The target is a CheY chemotaxis protein or CheY-like receiver (REC) domain from Primorskyibacter.

Target sequence: MKKIIVVDDDATTRYMMSELLDTMGYECECVANGMACIALLRTYPENYSMVLMDIHMPGVTGLDTVSYIRTLEEDPPRSIPIVAITADSNFHARRTVQHYGLNDVLPKPVDMAQLSTTLKTYLGKAA

Starting minibinder sequence: MSDKKISLNAAISIVHDFVKANPGDPEAVKYLVENMESYLGSDVTVDEFRAAAEEVMKKYKER

Structure prediction before any mutation:
Amino acid sequence: MKKIIVVDDDATTRYMMSELLDTMGYECECVANGMACIALLRTYPENYSMVLMDIHMPGVTGLDTVSYIRTLEEDPPRSIPIVAITADSNFHARRTVQHYGLNDVLPKPVDMAQLSTTLKTYLGKAA
Amino acid sequence: MSDKKISLNAAISIVHDFVKANPGDPEAVKYLVENMESYLGSDVTVDEFRAAAEEVMKKYKER
Repeated sequence: MKKIIVVDDDATTRYMMSELLDTMGYECECVANGMACIALLRTYPENYSMVLMDIHMPGVTGLDTVSYIRTLEEDPPRSIPIVAITADSNFHARRTVQHYGLNDVLPKPVDMAQLSTTLKTYLGKAA
Repeated sequence: MSDKKISLNAAISIVHDFVKANPGDPEAVKYLVENMESYLGSDVTVDEFRAAAEEVMKKYKER
């Protein structure tokens, strides 16, 4: 029903994430940058359940994208769950997560068990 | 004064305008943004960005 938005500038990562999510029974919309993510959320505010966001993208960063989403006047999509995916070990601190308006952080490479747990946490709860 | 670098907010607003013209087509959003991402962080003006987006959407509709 509702899709997960995957934001990553690397096509191999987008493909891998799409396959992982499909294996778990989730549909996704994969986009290459934060601008596309914001455009989808603003245009189709009821179509998406969660954002998986690579925060280290060239140009407009994932953090800029999160900040934009969190300042939107409409909800949905302002409160949509956003989970960062990063190879940067500096982002795994929980205080950093809340500081940037993120709900959680997953390391790269994405572990299927960790991803499954995270999806259940944010999609299995009543909004 | 003549060189206004496009902001993230202006770029998103322009993209959103074109997407609204193609309701129910997330592929249009992906196509447009994939072809426009190189302009983010460059010295293009709002008018230049919009003109480029118009050309991209013309190509999309010709597919």

All structures and binding effects described here are computer predictions, not measurements.

The first design makes A11→L + I12→V + P26→D + E37→L in the binder's first two helices. The starting sequence, which serves as the baseline, has no reliable placement on the target, so the old residues have no known partners. The predicted effect is negative. The variant is no easier to place, and there are no contacts to explain the decline.

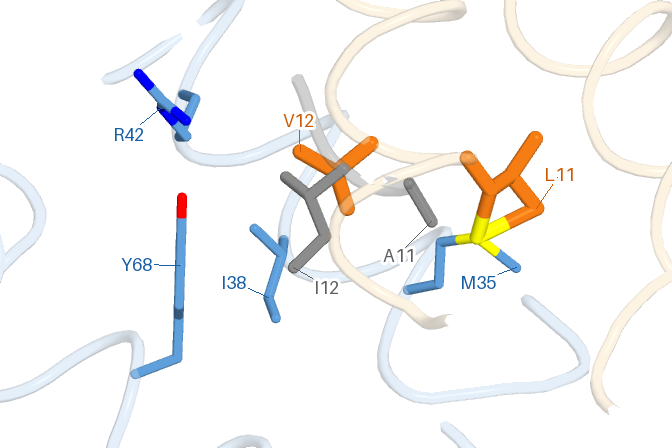
Binder substitutions I12→V and A11→L with target M35, I38, R42 and Y68; in the close-ups, old side chains are gray, new ones orange and target residues blue. These views use one predicted model apiece and draw its polar contacts as dashes; only those that persist from model to model count as bonds in the text.

N9→E + P23→F + K30→R + L40→Y changes the binder's helices 1 and 2 and puts aromatic rings at two loop positions. This design is a poorer predicted binder. Its position on the target stays uncertain, and no one substitution can be blamed.

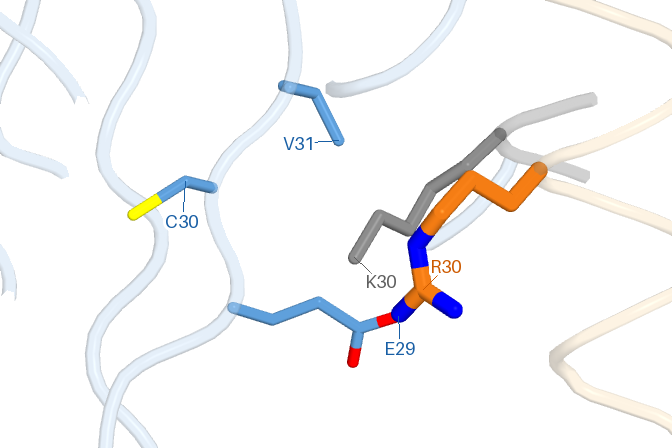
Binder K30→R with target E29, C30 and V31.

L8→F + V15→N + K30→S + V33→I enlarges two hydrophobic side chains of the binder and introduces two small polar ones. The combination is predicted to weaken binding. Asparagine at 15 may disturb the packing of helix 1, but without a dependable model of the complex this is conjecture.

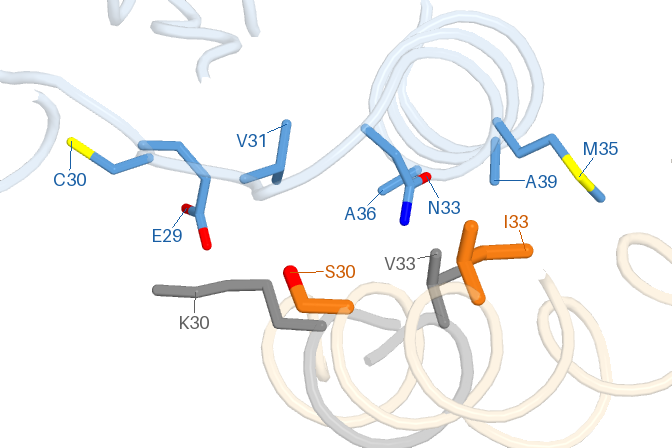
Binder V33→I and K30→S with target E29, V31, M35 and A36.

L8→Y + N22→T places an aromatic ring early in binder helix 1 and a threonine in the following loop. The predicted effect is about neutral. The binding mode is still unresolved, and the baseline is retained.

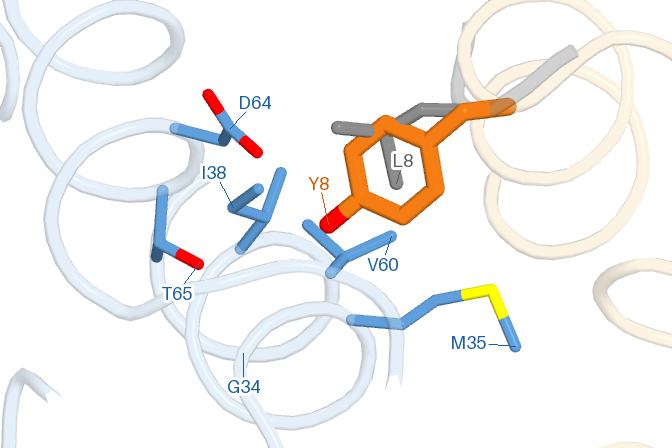
Binder L8→Y with target M35, I38, V60 and D64.

S13→D + H16→K sets opposite charges about a turn apart on binder helix 1. The pair is predicted to destabilize the complex. No definite interface emerges, so the contributions of the acid and the base cannot be separated.

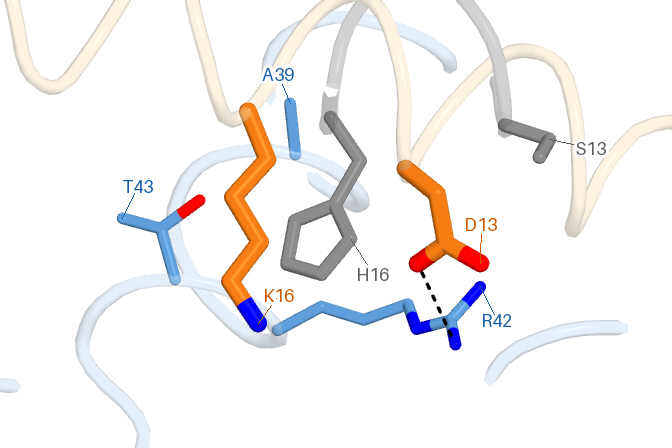
Binder H16→K and S13→D with target A39, R42 and T43.

L8→R + I12→V replaces one aliphatic residue of binder helix 1 with a long cation and shortens another. Binding is predicted to weaken. The helix gives up some hydrophobic character, though with the docking unsettled that loss cannot be tied to any target residue.

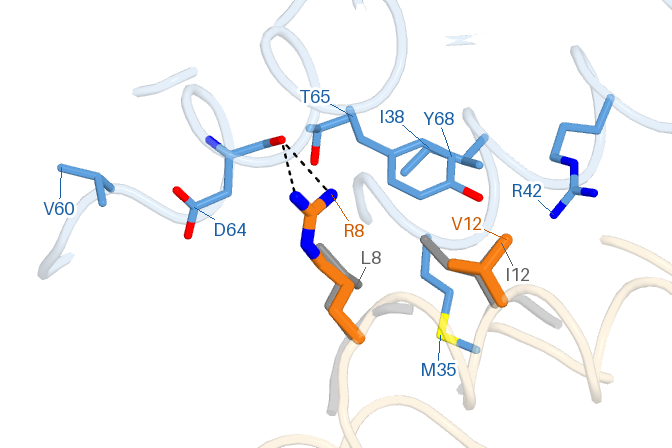
Binder I12→V and L8→R with target I38, R42, D64 and Y68.

A11→E + I12→F puts an acid and an aromatic ring side by side in the same helix. The result is a poorer predicted binder, again with no trustworthy contacts to account for it.

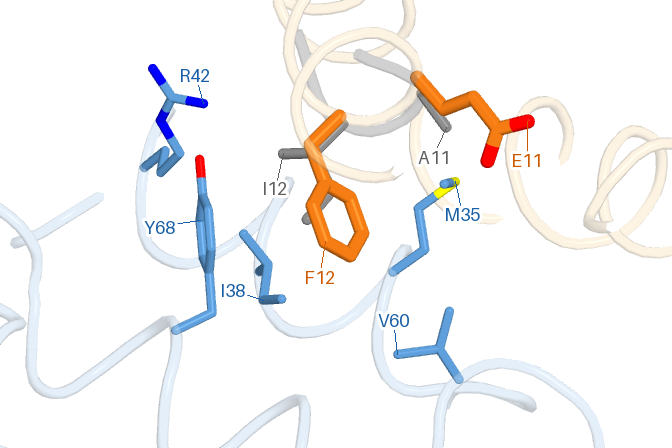
Binder I12→F and A11→E with target M35, I38, R42 and Y68.

L8→K + N22→Y + V33→I + M36→K turns two hydrophobic binder residues into lysines and adds bulk at two other sites. The predicted effect is negative. The loss of nonpolar side chains is a possible cause, but the complex remains too poorly defined to tell.

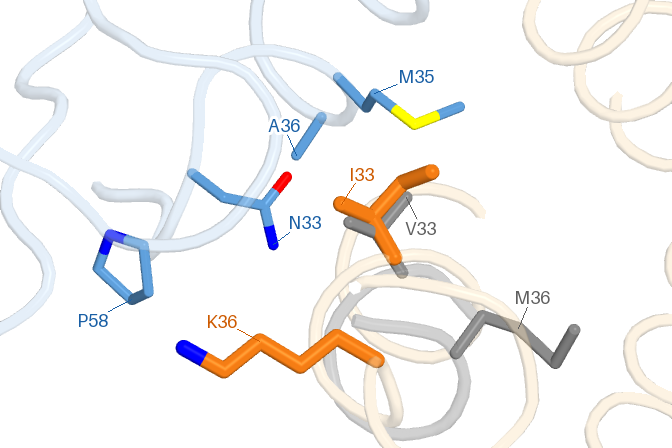
Binder V33→I and M36→K with target N33, M35, A36 and P58.

L8→V + E37→V introduces a valine into each of the binder's first two helices. This design is predicted to destabilize the complex and yields no clear binding mode. Valine's branching suits a helix less well than leucine or glutamate, which may contribute. The starting sequence remains the baseline.

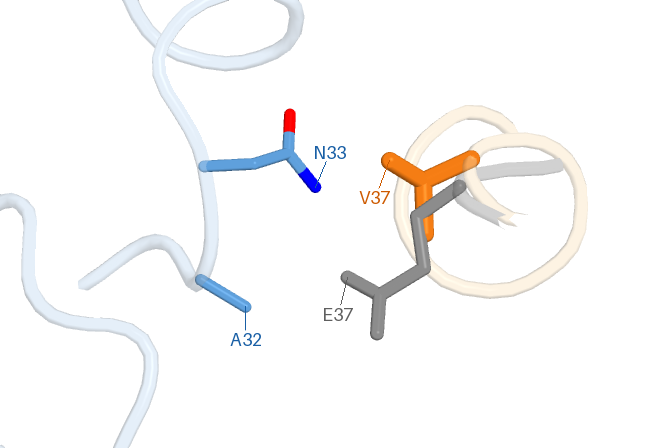
Binder E37→V with target A32 and N33.

S13→D + D25→S adds a carboxylate to binder helix 1 and removes one from the loop after it; neither old residue has an established partner. The design is predicted to strengthen binding and becomes the baseline.

The binder now settles into a defined position. Its D13 forms a salt bridge with target R42, while its S25 only grazes target Y44. The ion pair plausibly helps fix the orientation of helix 1, although removing the loop's charge may also matter. S13→D fared differently alongside H16→K, so the aspartate alone does not guarantee a gain.

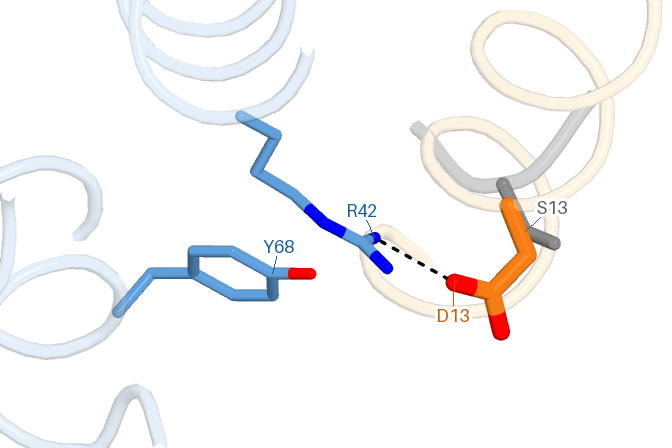
Binder S13→D with target R42 and Y68.

V33→A + L40→I alters two nonpolar contacts. Binder V33, in helix 2, rests against target M35 and A36, and binder L40, in the loop beyond, also touches M35. The predicted effect is strongly positive, and both substitutions are carried forward.

Binder A33 keeps the same partners with a smaller side chain, and I40 packs against target V60. Binder V15 now reaches target M35, and binder E34 gains packing on target A36 and a backbone hydrogen bond to target N33. In exchange, binder K30 loses its packing against target E29, and binder E37 its hydrogen bond to N33. A likely reading is that alanine lets helix 2 sit closer while isoleucine extends the hydrophobic patch, but the credit belongs to the pair.

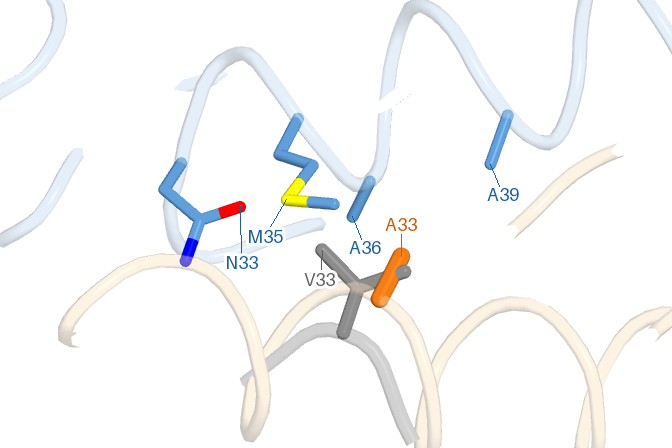
Binder V33→A with target N33, M35, A36 and A39.

H16→K + D47→A changes a histidine in binder helix 1 that lies against target R42, along with an aspartate in helix 3 that has no lasting target contact. This design is a much poorer predicted binder.

K16 still touches R42, but now brings a positive charge close to it. Binder V15 loses target M35, and binder E34 loses its hold on target N33 and A36. Repulsion between lysine and arginine may shift the whole interface. A47 makes no steady contact, so any part it plays is probably indirect.

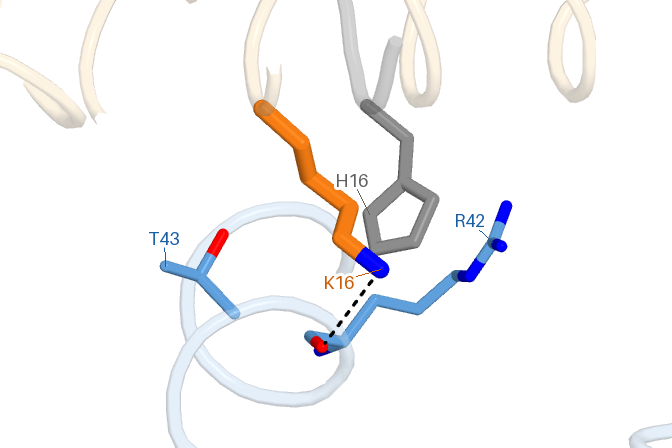
Binder H16→K with target R42 and T43.

H16→K + S42→M replaces the same histidine beside target R42, this time together with a binder loop serine that has no consistent partner. The design is predicted to weaken binding, though less severely.

K16 again puts like charges together, and binder M42 finds no steady contact. Binder L8 gains target M35 and Y68, and binder N9 hydrogen-bonds to Y68, but binder I12 loses Y68 while V15 and M36 lose M35. H16→K is never tested alone, yet all three designs containing it fall behind their baselines, which suggests that a cation is unwelcome next to R42.

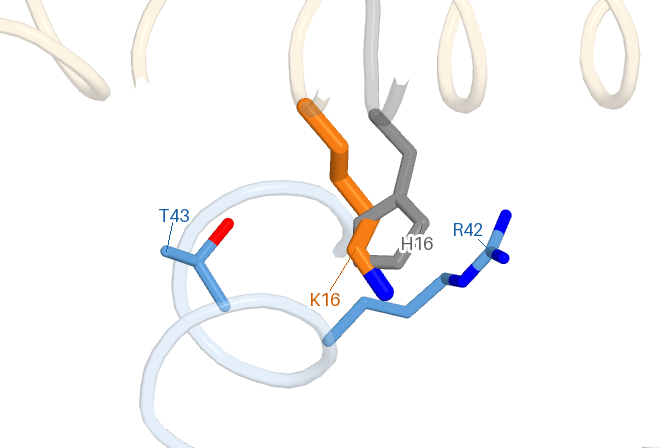
Binder H16→K with target R42 and T43.

A11→G + A33→E replaces two binder alanines: A11 in helix 1 just brushes target M35, and A33 in helix 2 sits against target M35 and A36. The pair is predicted to destabilize the complex greatly.

The binder can no longer be placed reliably. Glutamate probably brings too much bulk and charge to a snug nonpolar site, and glycine may loosen helix 1.

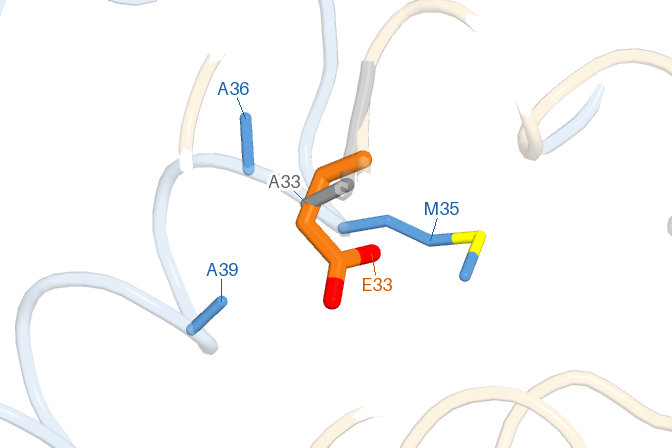
Binder A33→E with target M35, A36 and A39.

A11→G + A33→R changes the same alanines next to target M35, with the opposite charge at binder position 33. The predicted effect is strongly negative, and the defined binding mode disappears here too.

That both charges fare badly fits a site that needs something small and nonpolar. Both designs also contain A11→G, however, so the glycine could account for much of the loss.

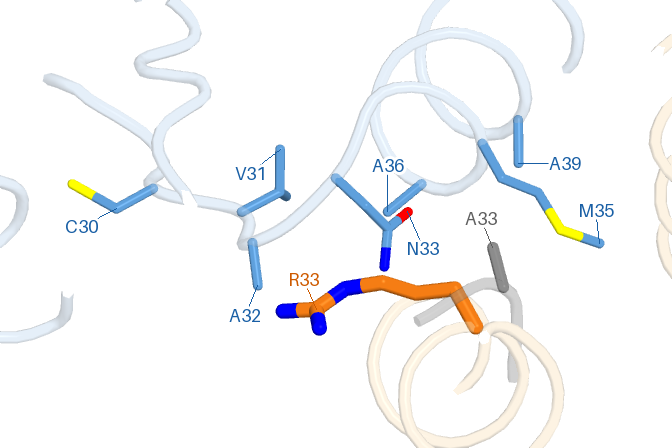
Binder A33→R with target N33, M35, A36 and A39.

A11→Y + D13→E + V29→L + E34→Q alters both contacting helices. Binder A11 lightly touches target M35, and D13 pairs with target R42. Binder V29 nestles against target A39, L40 and Y44, while E34 packs on target A32 and A36 and makes hydrogen bonds involving A32 and N33. Binding is predicted to weaken sharply.

No dependable arrangement of the complex survives. Three of the substitutions are chemically conservative, but the added size at 11, 13 and 29 may be more than a close-fitting interface can absorb. The individual effects are unknown.

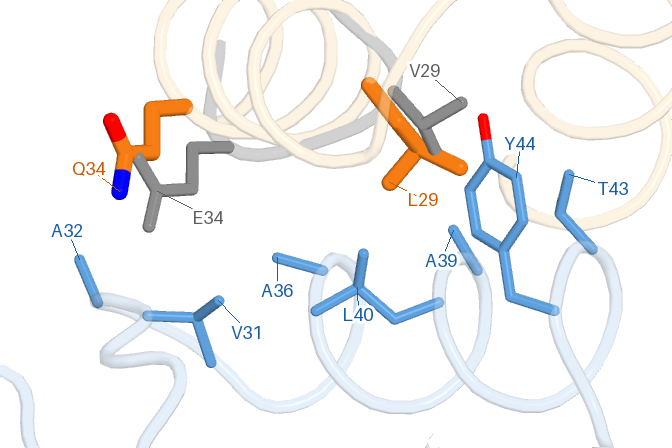
Binder V29→L and E34→Q with target A32, A36, A39, L40 and Y44.

K30→R + M36→A falls within binder helix 2. K30 forms a salt bridge with target E29, hydrogen-bonds to the backbone of target C30 and packs on target V31; binder M36 lies against target M35. The design is a poorer predicted binder.

R30 keeps the salt bridge and the V31 contact but not the hydrogen bond, and binder A36 has no steady contact. Binder D13 gains a hydrogen bond to target Y68, while I12 loses R42 and V15 loses M35. Thinner packing around M35 and the missing backbone bond are both plausible causes. The baseline is unchanged.

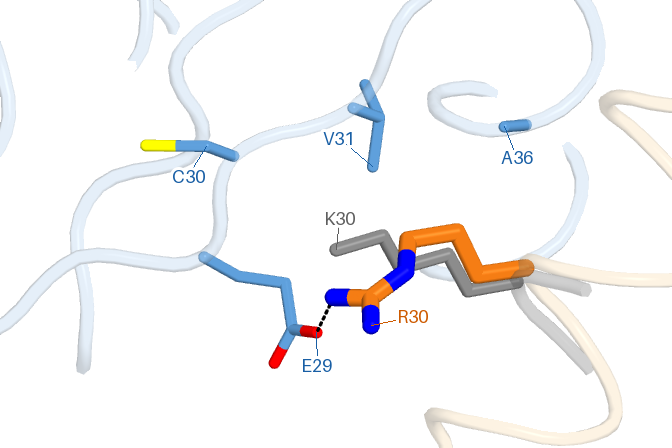
Binder K30→R with target E29, C30 and V31.

M1→N + K4→E + N9→D + I12→E makes the binder's N-terminal region more acidic. M1 and K4 have no persistent target contacts. In helix 1, N9 touches target Y68, and I12 packs against target M35, I38, R42 and Y68. The design is predicted to stabilize the complex, and all four substitutions are kept.

Binder E12 gives up M35 but still packs on I38 and Y68, and it forms a salt bridge with R42. D9 stays against Y68, which binder L8 now also touches, while N1 and E4 make no steady contact. Glutamate seems to suit position 12 because its methylene groups preserve some packing while its carboxylate meets the arginine. The other added negative charge may share in the gain.

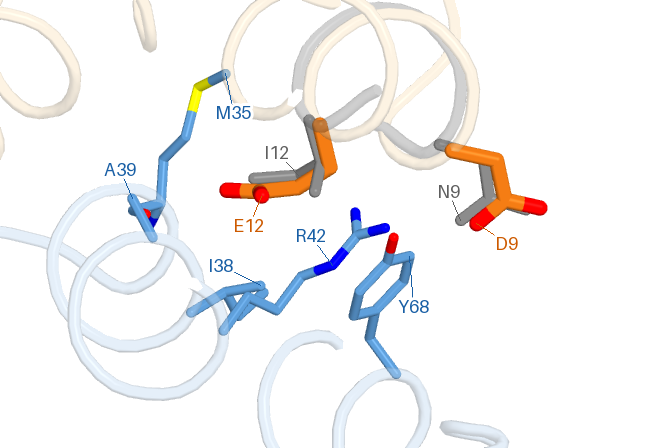
Binder I12→E and N9→D with target M35, I38, R42 and Y68.

This design is the best of the series, a far better predicted binder than the start, with a confidently modelled interface. It carries M1→N + K4→E + N9→D + I12→E + S13→D + D25→S + V33→A + L40→I.

Final minibinder sequence: NSDEKISLDAAEDIVHDFVKANPGSPEAVKYLAENMESYIGSDVTVDEFRAAAEEVMKKYKER

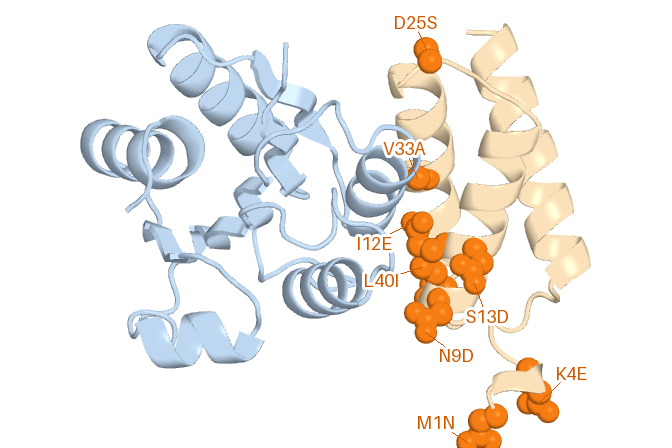
The whole final complex, with the target pale blue, the binder pale orange and the side chains that differ from the start as orange spheres.

The predictions favor a binder that surrounds target M35 with nonpolar side chains and meets target R42 with acids. Binder A11, V15, A33, M36 and I40 enclose M35, with alanine the favored size at 33, while L8 covers target I38, V60 and Y68. Binder E12 and D13 pair with R42, and H16 packs beside it.

Around this center, the modelled interface uses binder V29 against target A39, L40 and Y44, and the backbone of binder G24 and S25 to hydrogen-bond with Y44. Binder K30 supplies a cation for target E29 and a hydrogen bond to the C30 backbone. Binder E34 and E37 hydrogen-bond to the backbone of target A32 and V60, respectively.

The predictions disfavor lysine at binder position 16, large charged residues at 33, glycine or bulky residues at 11, and shortening M36. Each of these was tested only in combination, so the broad pattern is firmer than any single rule: close nonpolar packing around target M35 and negative charge near target R42.